Minibinder designs against a DUF302 domain-containing protein

The target was a DUF302 domain-containing protein from Sphingobium amiense.

Target sequence: MIFTSDLPYRELVPAFEAQLGRYDHPIGEQLVRDQATWSDAEATIGRMQGPHGMMIFFRIDLGPTASLKGQRRECTLYLIGNPLIATQIVAHDIRAGLLVPFGVQIYSDGGNAMISYNRPSSALASLGNAEIDKIGQGLDAKIETVIKAIV

Starting minibinder sequence: GPLTPEQKSARRALKALAYPLKKAGFDIEELERLVDAFTDEQIERFMELFRSYRPGDVTPIEAFFNRLLGKR

Co-folded model of the target and the binder:
């Protein structure tokens, strides 16, 4: 999936990030150390999500390093998702942990800035599980909602 | 008259920031009116802050709007 924006790259990045929460890794680790109930864990993790039920786990600005080869490159890679959804998916098939959270890229080609990702449902379909397929389609709808909120 | 590209950018930046600013306690309609009245210098400063925005770190933008609203 590739979506072209009329925002410049330097404005598309913060516009996208403003639609997402941030997963607080130290808080997540504390929930495990404290042996939190699922109810408490669900409430705590739920407060980290953005307006569309998604959050950033990792963010990597690849542009500066790629630009060292002499041509200007603009690219940021994200791993996004929601652990409350991911725990449902891995309960059906633990191998799904390779496929969630999923990657989203923002880049420019010297003119337009773009958002690029592979549909979560397409990646998850490789596991051959009908329940995971349903959840993956829900993730497709969530990332589409995030992108629509920018335009 | 028609909006300049800079005025359009400021409106879109505020729209993108609506959720984190509302969560921080701002009245978004009030901020919309404020942004519509920005000088060129205010637009430039706001867009600089927007370009450096990161999730969970709205504090510089909060400070900017609080100063304009006369809050402490």
């Amino acid at each position: 999936m590739i979506f072209t924006s009329d925002l410049p790259y330097r404005e598309l990045v913060p516009a996208f990030e403003a639609q997402l929460g941030r997963y607080d890794h130290p808080i997540g680790e504390q929930l495990v150390r404290d042996q939190a109930t699922w109810s408490d864990a669900e409430a705590t993790i739920g407060r980290m999500q953005g307006p569309h039920g998604m959050m950033i786990f990792f963010r990597i600005d690849l542009g500066p390093t790629a630009s060292l080869k002499g041509q200007r490159r603009e690219c940021t890679l994200y791993l996004i998702g929601n652990p409350l959804i991911a725990t449902q998916i891995v309960a059906h098939d633990i191998r799904a942990g390779l496929l969630v959270p999923f990657g989203v890229q923002i880049y420019s080609d010297g003119g337009n800035a773009m958002i690029s990702y592979n549909r979560p449902s397409s990646a998850l379909a490789s596991l051959g599980n009908a329940e995971i397929d349903k959840i993956g389609q829900g993730l497709d709808a969530k990332i589409e909602t995030v992108i629509k909120a920018i335009v | 008259g028609p909006l300049t590209p800079e005025q359009k950018s400021a409106r879109r930046a505020l729209k993108a920031l609506a959720y984190p600013l509302k969560k921080a306690g701002f009245d978004i309609e009030e901020l919309e009116r404020l942004v519509d009245a920005f000088t060129d210098e205010q637009i430039e400063r706001f867009m600089e802050l927007f370009r450096s925005y990161r999730p969970g770190d709205v504090t510089p933008i909060e400070a900017f709007f609080n100063r304009l609203l006369g809050k402490r």

All structures and binding outcomes here were predicted by computer, and none was measured experimentally.

The first design made the change P20N in helix 1 of the binder, and the modelled interface deteriorated sharply relative to the parent (the best design so far, here the starting one). P20 had only grazed the target's A18, yet with asparagine the binder could not be placed reliably. So slight a contact did not explain the loss, though proline may have helped shape the helix.

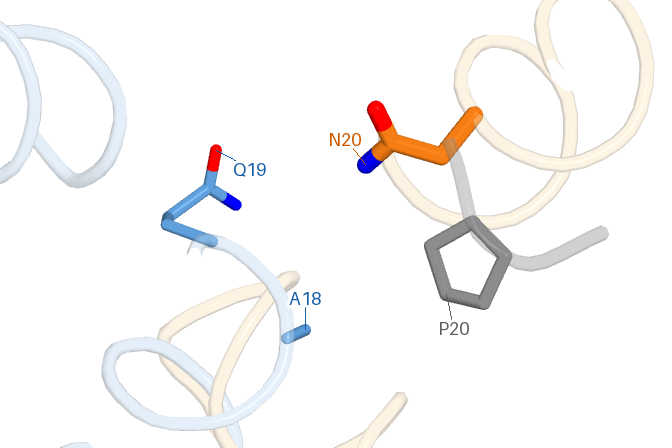
P20N laid onto the parent's pose near target A18 and Q19, with the old side chain in gray, the new one in orange and target residues in blue. These views use one predicted model apiece and draw its polar contacts as dashes; a bond that most other predictions lack is treated as absent in the text.

F50M, in helix 3, came out far behind in the prediction. The phenylalanine had rested against the target's E11, P14 and A15, and methionine left the binding pose uncertain. A flexible chain was probably a poor substitute for a flat, rigid ring on this helical surface.

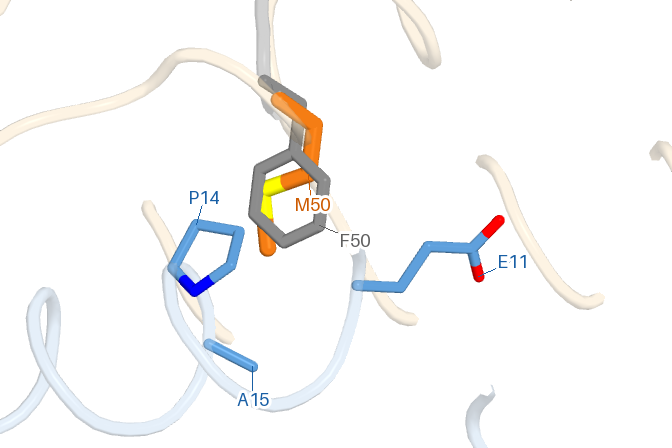
F50M with target E11, P14 and A15.

With Y19F in helix 1, the modelled interface was essentially unchanged, and the parent stayed. Both rings lay over G50 and P51 in a target loop, suggesting that the tyrosine hydroxyl added little.

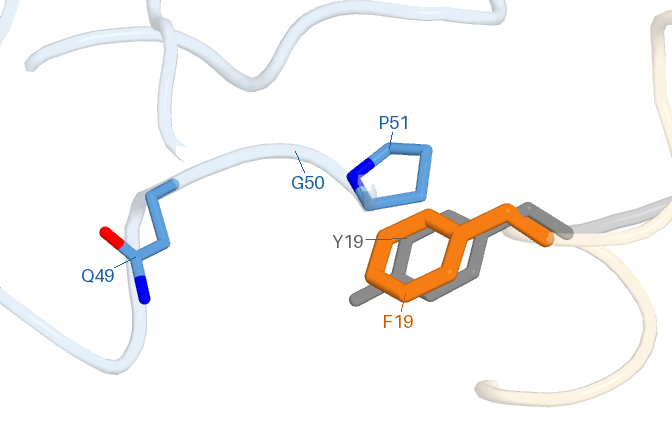
Y19F with target Q49, G50 and P51.

Y19W improved the modelled interface and became the parent. Tryptophan covered the same target residues, G50 and P51, while the binder's P20 settled against target A18. Glycine leaves the backbone exposed and proline offers a nonpolar ring, a surface that the broader indole may have covered more fully.

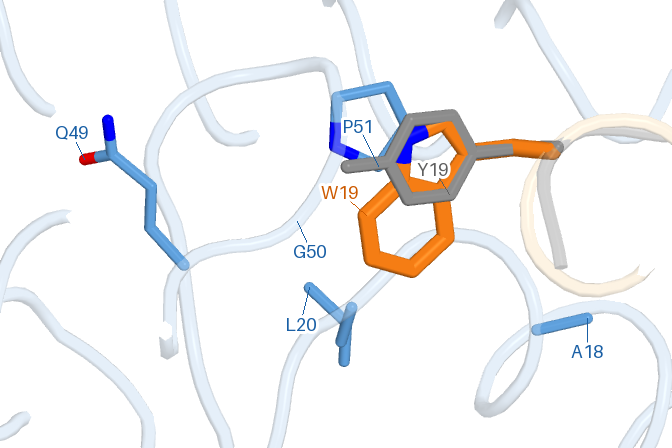
Y19W with target A18, L20, Q49, G50 and P51.

The next design combined K15M in helix 1, F50L in helix 3 and R54Q in the loop after it, and fell far behind in the prediction. In the parent, K15 had brushed the target's V151, F50 had covered E11, P14 and A15, and R54 had lain against R59 despite their shared charge. No dependable pose emerged, and the damage could not be divided among the changes.

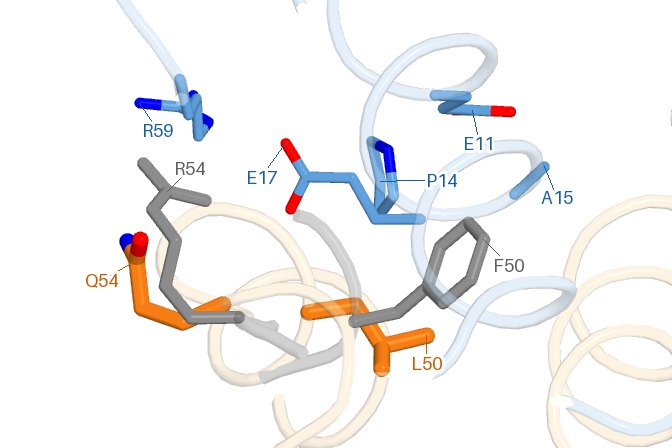
F50L and R54Q laid onto the parent's pose, with target E11, P14, A15, E17 and R59.

P55A, in the same loop, brought a large improvement in the modelled interface and was carried forward. Proline had simply leaned on the target's E17, whereas alanine kept that contact and added a backbone hydrogen bond to it. Proline lacks an amide hydrogen, so freeing that donor was a likely source of the gain. Elsewhere, the binder's R12 and K15 came to rest against target V151, and R51 met target E11 as M47 drew away from it.

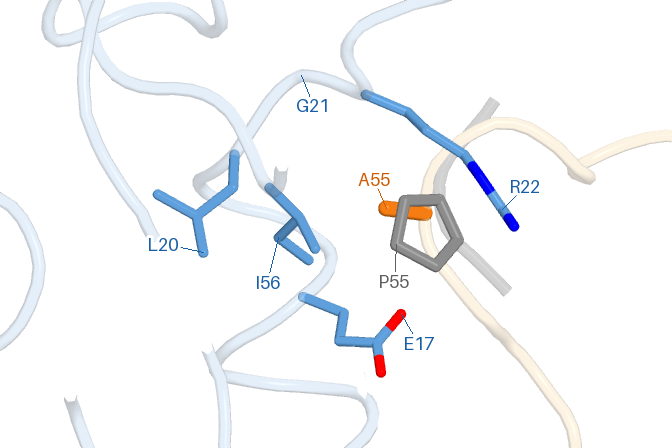
P55A with target E17, L20, G21, R22 and I56.

P20N was tried again on this parent and came out far behind in the prediction. The proline had by now been seated against target A18, and replacing it again left the pose unresolved. A small polar amide may have been ill suited to facing alanine's methyl group.

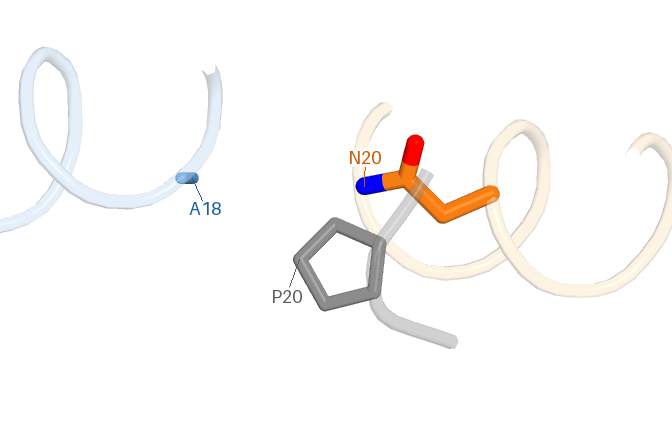
P20N laid onto the parent's pose near target A18.

With F50L alone, the modelled interface deteriorated severely. No convincing complex formed once the ring over target E11, P14 and A15 was gone. Leucine and methionine were both hydrophobic, so the position appeared to need phenylalanine's shape as well as its nonpolar character.

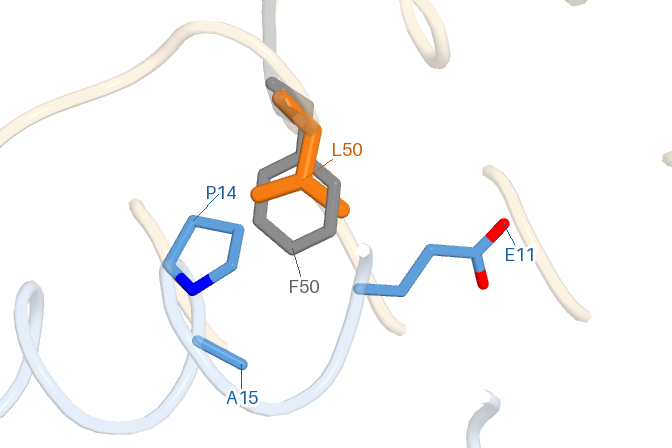
F50L with target E11, P14 and A15.

A design carrying P20Y in helix 1 with Y53F and A55P in the loop came out behind in the prediction. Y20 kept the contact with target A18 and hydrogen bonded to the backbone of target L20. Y53 had spanned the target's P14, E17 and A18, but F53 reached only A18. P55 touched target E17, G21 and I56 but gave up the backbone hydrogen bond. The binder's R12 and K15 also left target V151, while M47 returned to E11. The losses in the loop plausibly outweighed the new contacts, though no change was isolated.

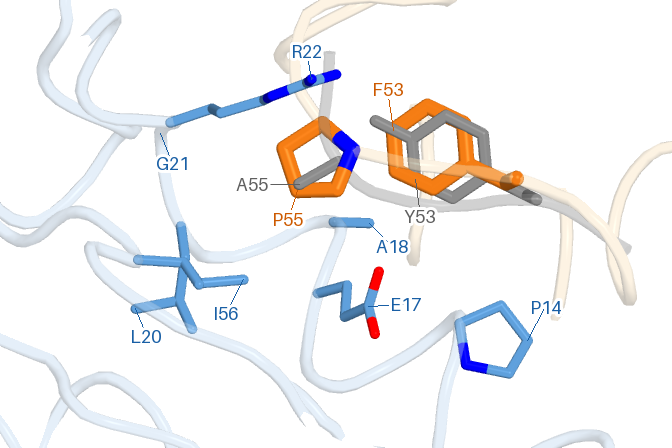
A55P and Y53F with target P14, E17, A18, L20, G21, R22 and I56.

Combining A16L in helix 1 with Y53N and A55P made the modelled interface deteriorate greatly. Leucine retained alanine's contact with target A15 and its backbone hydrogen bond to target Q19, and extended to I150. However, N53 lost target A18 and only skimmed P14 and E17, P55 again lacked the hydrogen bond to E17, and the contacts with V151 disappeared. The weakened loop was the likelier cause, but leucine's own effect remained unknown.

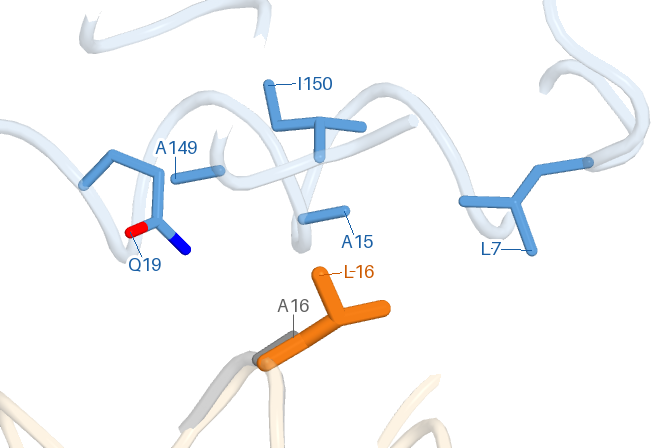
A16L with target L7, A15, Q19, A149 and I150.

I43L, in helix 3, came out level with the parent in the prediction and was not kept. Neither residue made lasting contact with the target, consistent with a mild swap away from the binding surface.

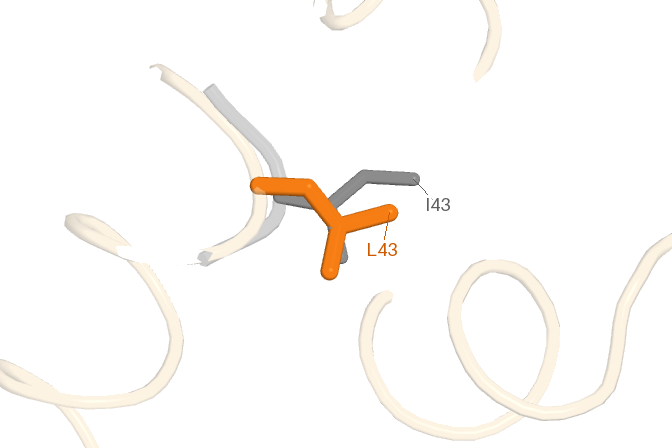
I43L, with no target residue close enough to be drawn.

R51S, also in helix 3, left the modelled interface about as good as before, and the parent stood. Arginine had lain along the target's R10 and E11, forming a salt bridge with E11 but sitting close to the positive charge of R10. Serine made only glancing contact with target R10 and P14, so attraction and repulsion may have been removed together. The binder's M47 regained target E11, and R12 and K15 lost target V151, suggesting that the V151 contacts were dispensable.

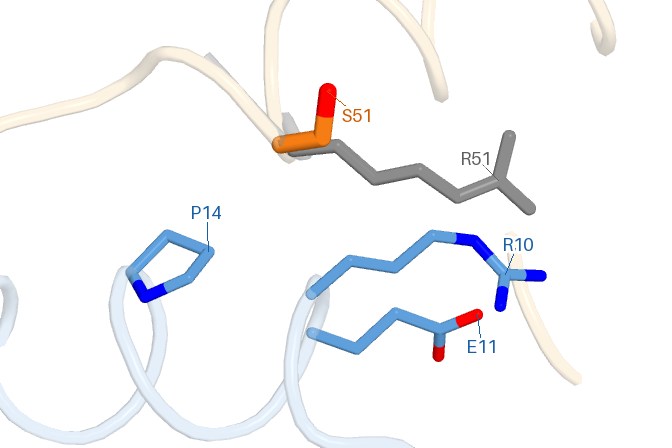
R51S with target R10, E11 and P14.

K15T and A16V in helix 1, together with R54S in the loop, put the design far behind in the prediction. K15 had touched target V151, A16 had met target A15 and Q19, and R54 had stretched across target V13, E17 and R59 with a salt bridge to E17. The variant had no trustworthy pose. Losing the arginine could have contributed, as could putting beta-branched residues, which helices disfavor, side by side.

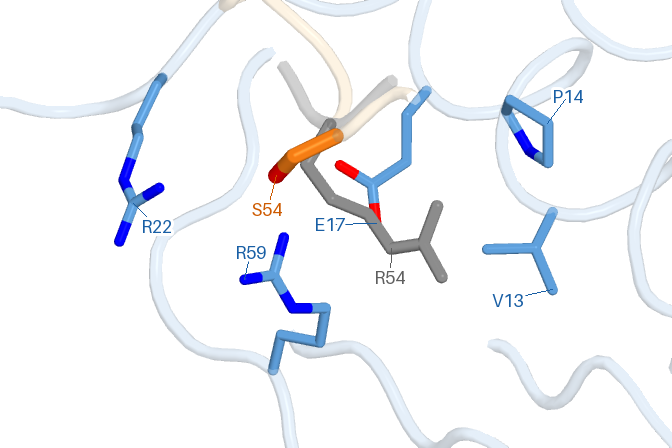
R54S laid onto the parent's pose, with target V13, P14, E17, R22 and R59.

The modelled interface improved with A16Y in helix 1 plus I43L and S52N in helix 3, and this design became the parent. Tyrosine preserved alanine's contacts with target A15 and Q19, reached the nonpolar side chains of target L7 and I150, and hydrogen bonded to the I150 backbone. The binder's R12 and K15 let go of target V151. Positions 43 and 52 had no persistent target contact before or after, and I43L alone had been neutral. The larger ring at 16 was therefore the probable contributor, although it was not separated from the other changes.

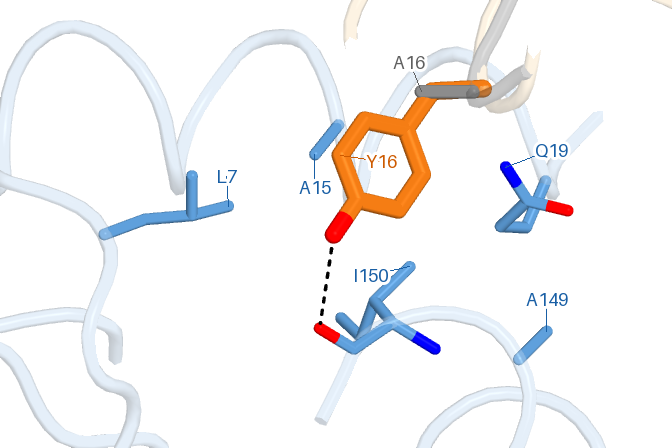
A16Y with target L7, A15, Q19, A149 and I150.

M47N, in helix 3, made no appreciable difference to the modelled interface and was not adopted. Methionine had been only marginally in touch with target E11, and asparagine stayed clear of the target. The binder's R12 switched its salt bridge from target D6 to E11, while R51 stopped resting on E11. These charged partners seemed able to rearrange at little cost.

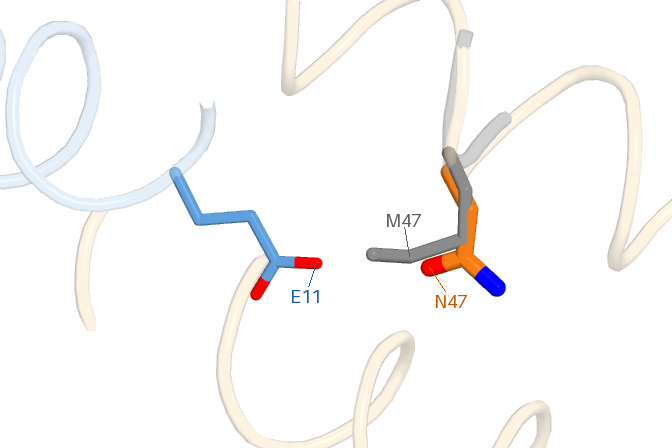
M47N with target E11.

Y16F tied with the parent in the prediction, so tyrosine stayed. Phenylalanine kept the contacts with target L7, A15 and I150 and the backbone hydrogen bond to Q19, losing only the hydrogen bond to I150. This suggested that the ring mattered more than its hydroxyl.

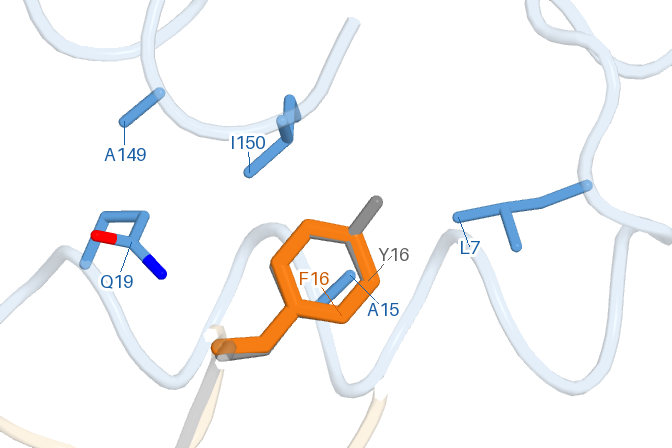
Y16F with target L7, A15, Q19, A149 and I150.

The loop change Y53R caused a steep deterioration of the modelled interface. Tyrosine had lain across the target's P14, E17 and A18, and with arginine no pose could be assigned with confidence. Although E17 offered an opposite charge, this largely nonpolar patch seemed to prefer a ring, in keeping with the sparse contacts of asparagine earlier.

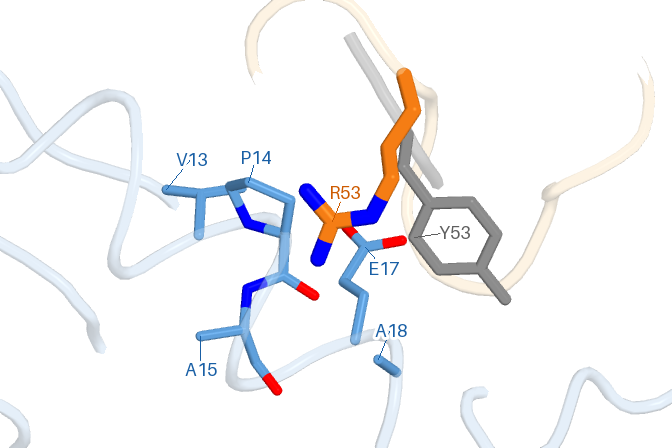
Y53R laid onto the parent's pose, with target V13, P14, A15, E17 and A18.

R54Y, at the next loop position, came out behind in the prediction. Tyrosine still touched target R59 but lost arginine's contacts with target V13 and E17, including the salt bridge. A long, positive side chain reaching E17 was apparently worth the nearness of R59's like charge.

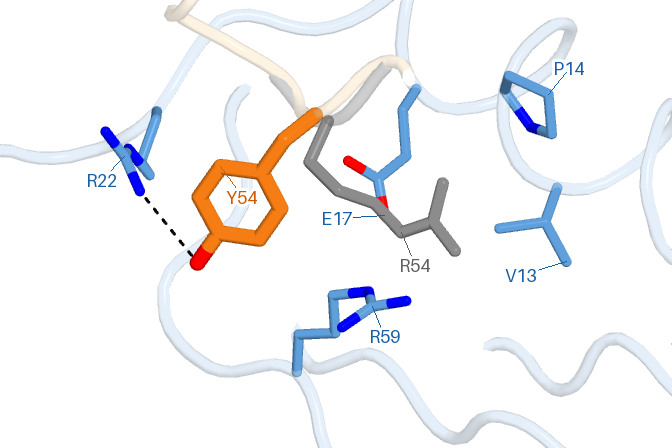
R54Y with target V13, P14, E17, R22 and R59.

The best design overall carried A16Y, Y19W, I43L, S52N and P55A. It came out far ahead of the starting design in the prediction, and its interface was modelled with confidence.

Final minibinder sequence: GPLTPEQKSARRALKYLAWPLKKAGFDIEELERLVDAFTDEQLERFMELFRNYRAGDVTPIEAFFNRLLGKR

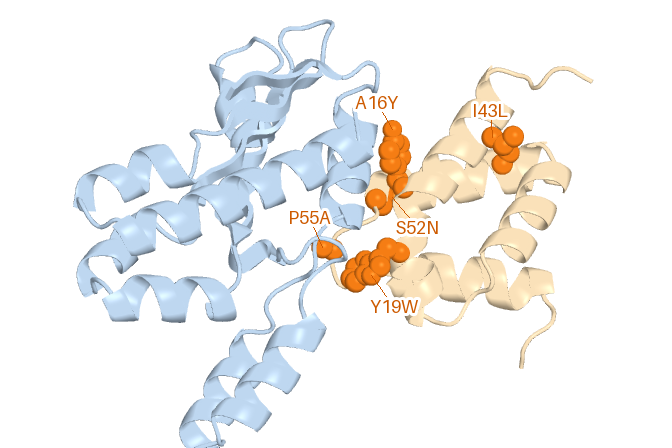
The whole final complex, with the target in pale blue, the binder in pale orange and the side chains that differ from the start as orange spheres.

The predictions favored a binder that laid aromatic rings over the target's small and nonpolar residues. In helix 1, that meant tyrosine or phenylalanine at 16 against target L7, A15 and I150, tryptophan at 19 over target G50 and P51, and proline at 20 beside target A18. Further along, they favored phenylalanine at 50 on target E11, P14 and A15, and tyrosine at 53 across target P14, E17 and A18. Target E17 was best served by a salt bridge from arginine at 54 and a backbone hydrogen bond from alanine at 55.

Binder positions 43, 47 and 51 tolerated the substitutions tried, and the hydroxyls at 16 and 19 appeared optional. The changes to avoid, by these predictions, were asparagine at 20, methionine or leucine at 50, arginine at 53, tyrosine at 54 and proline at 55.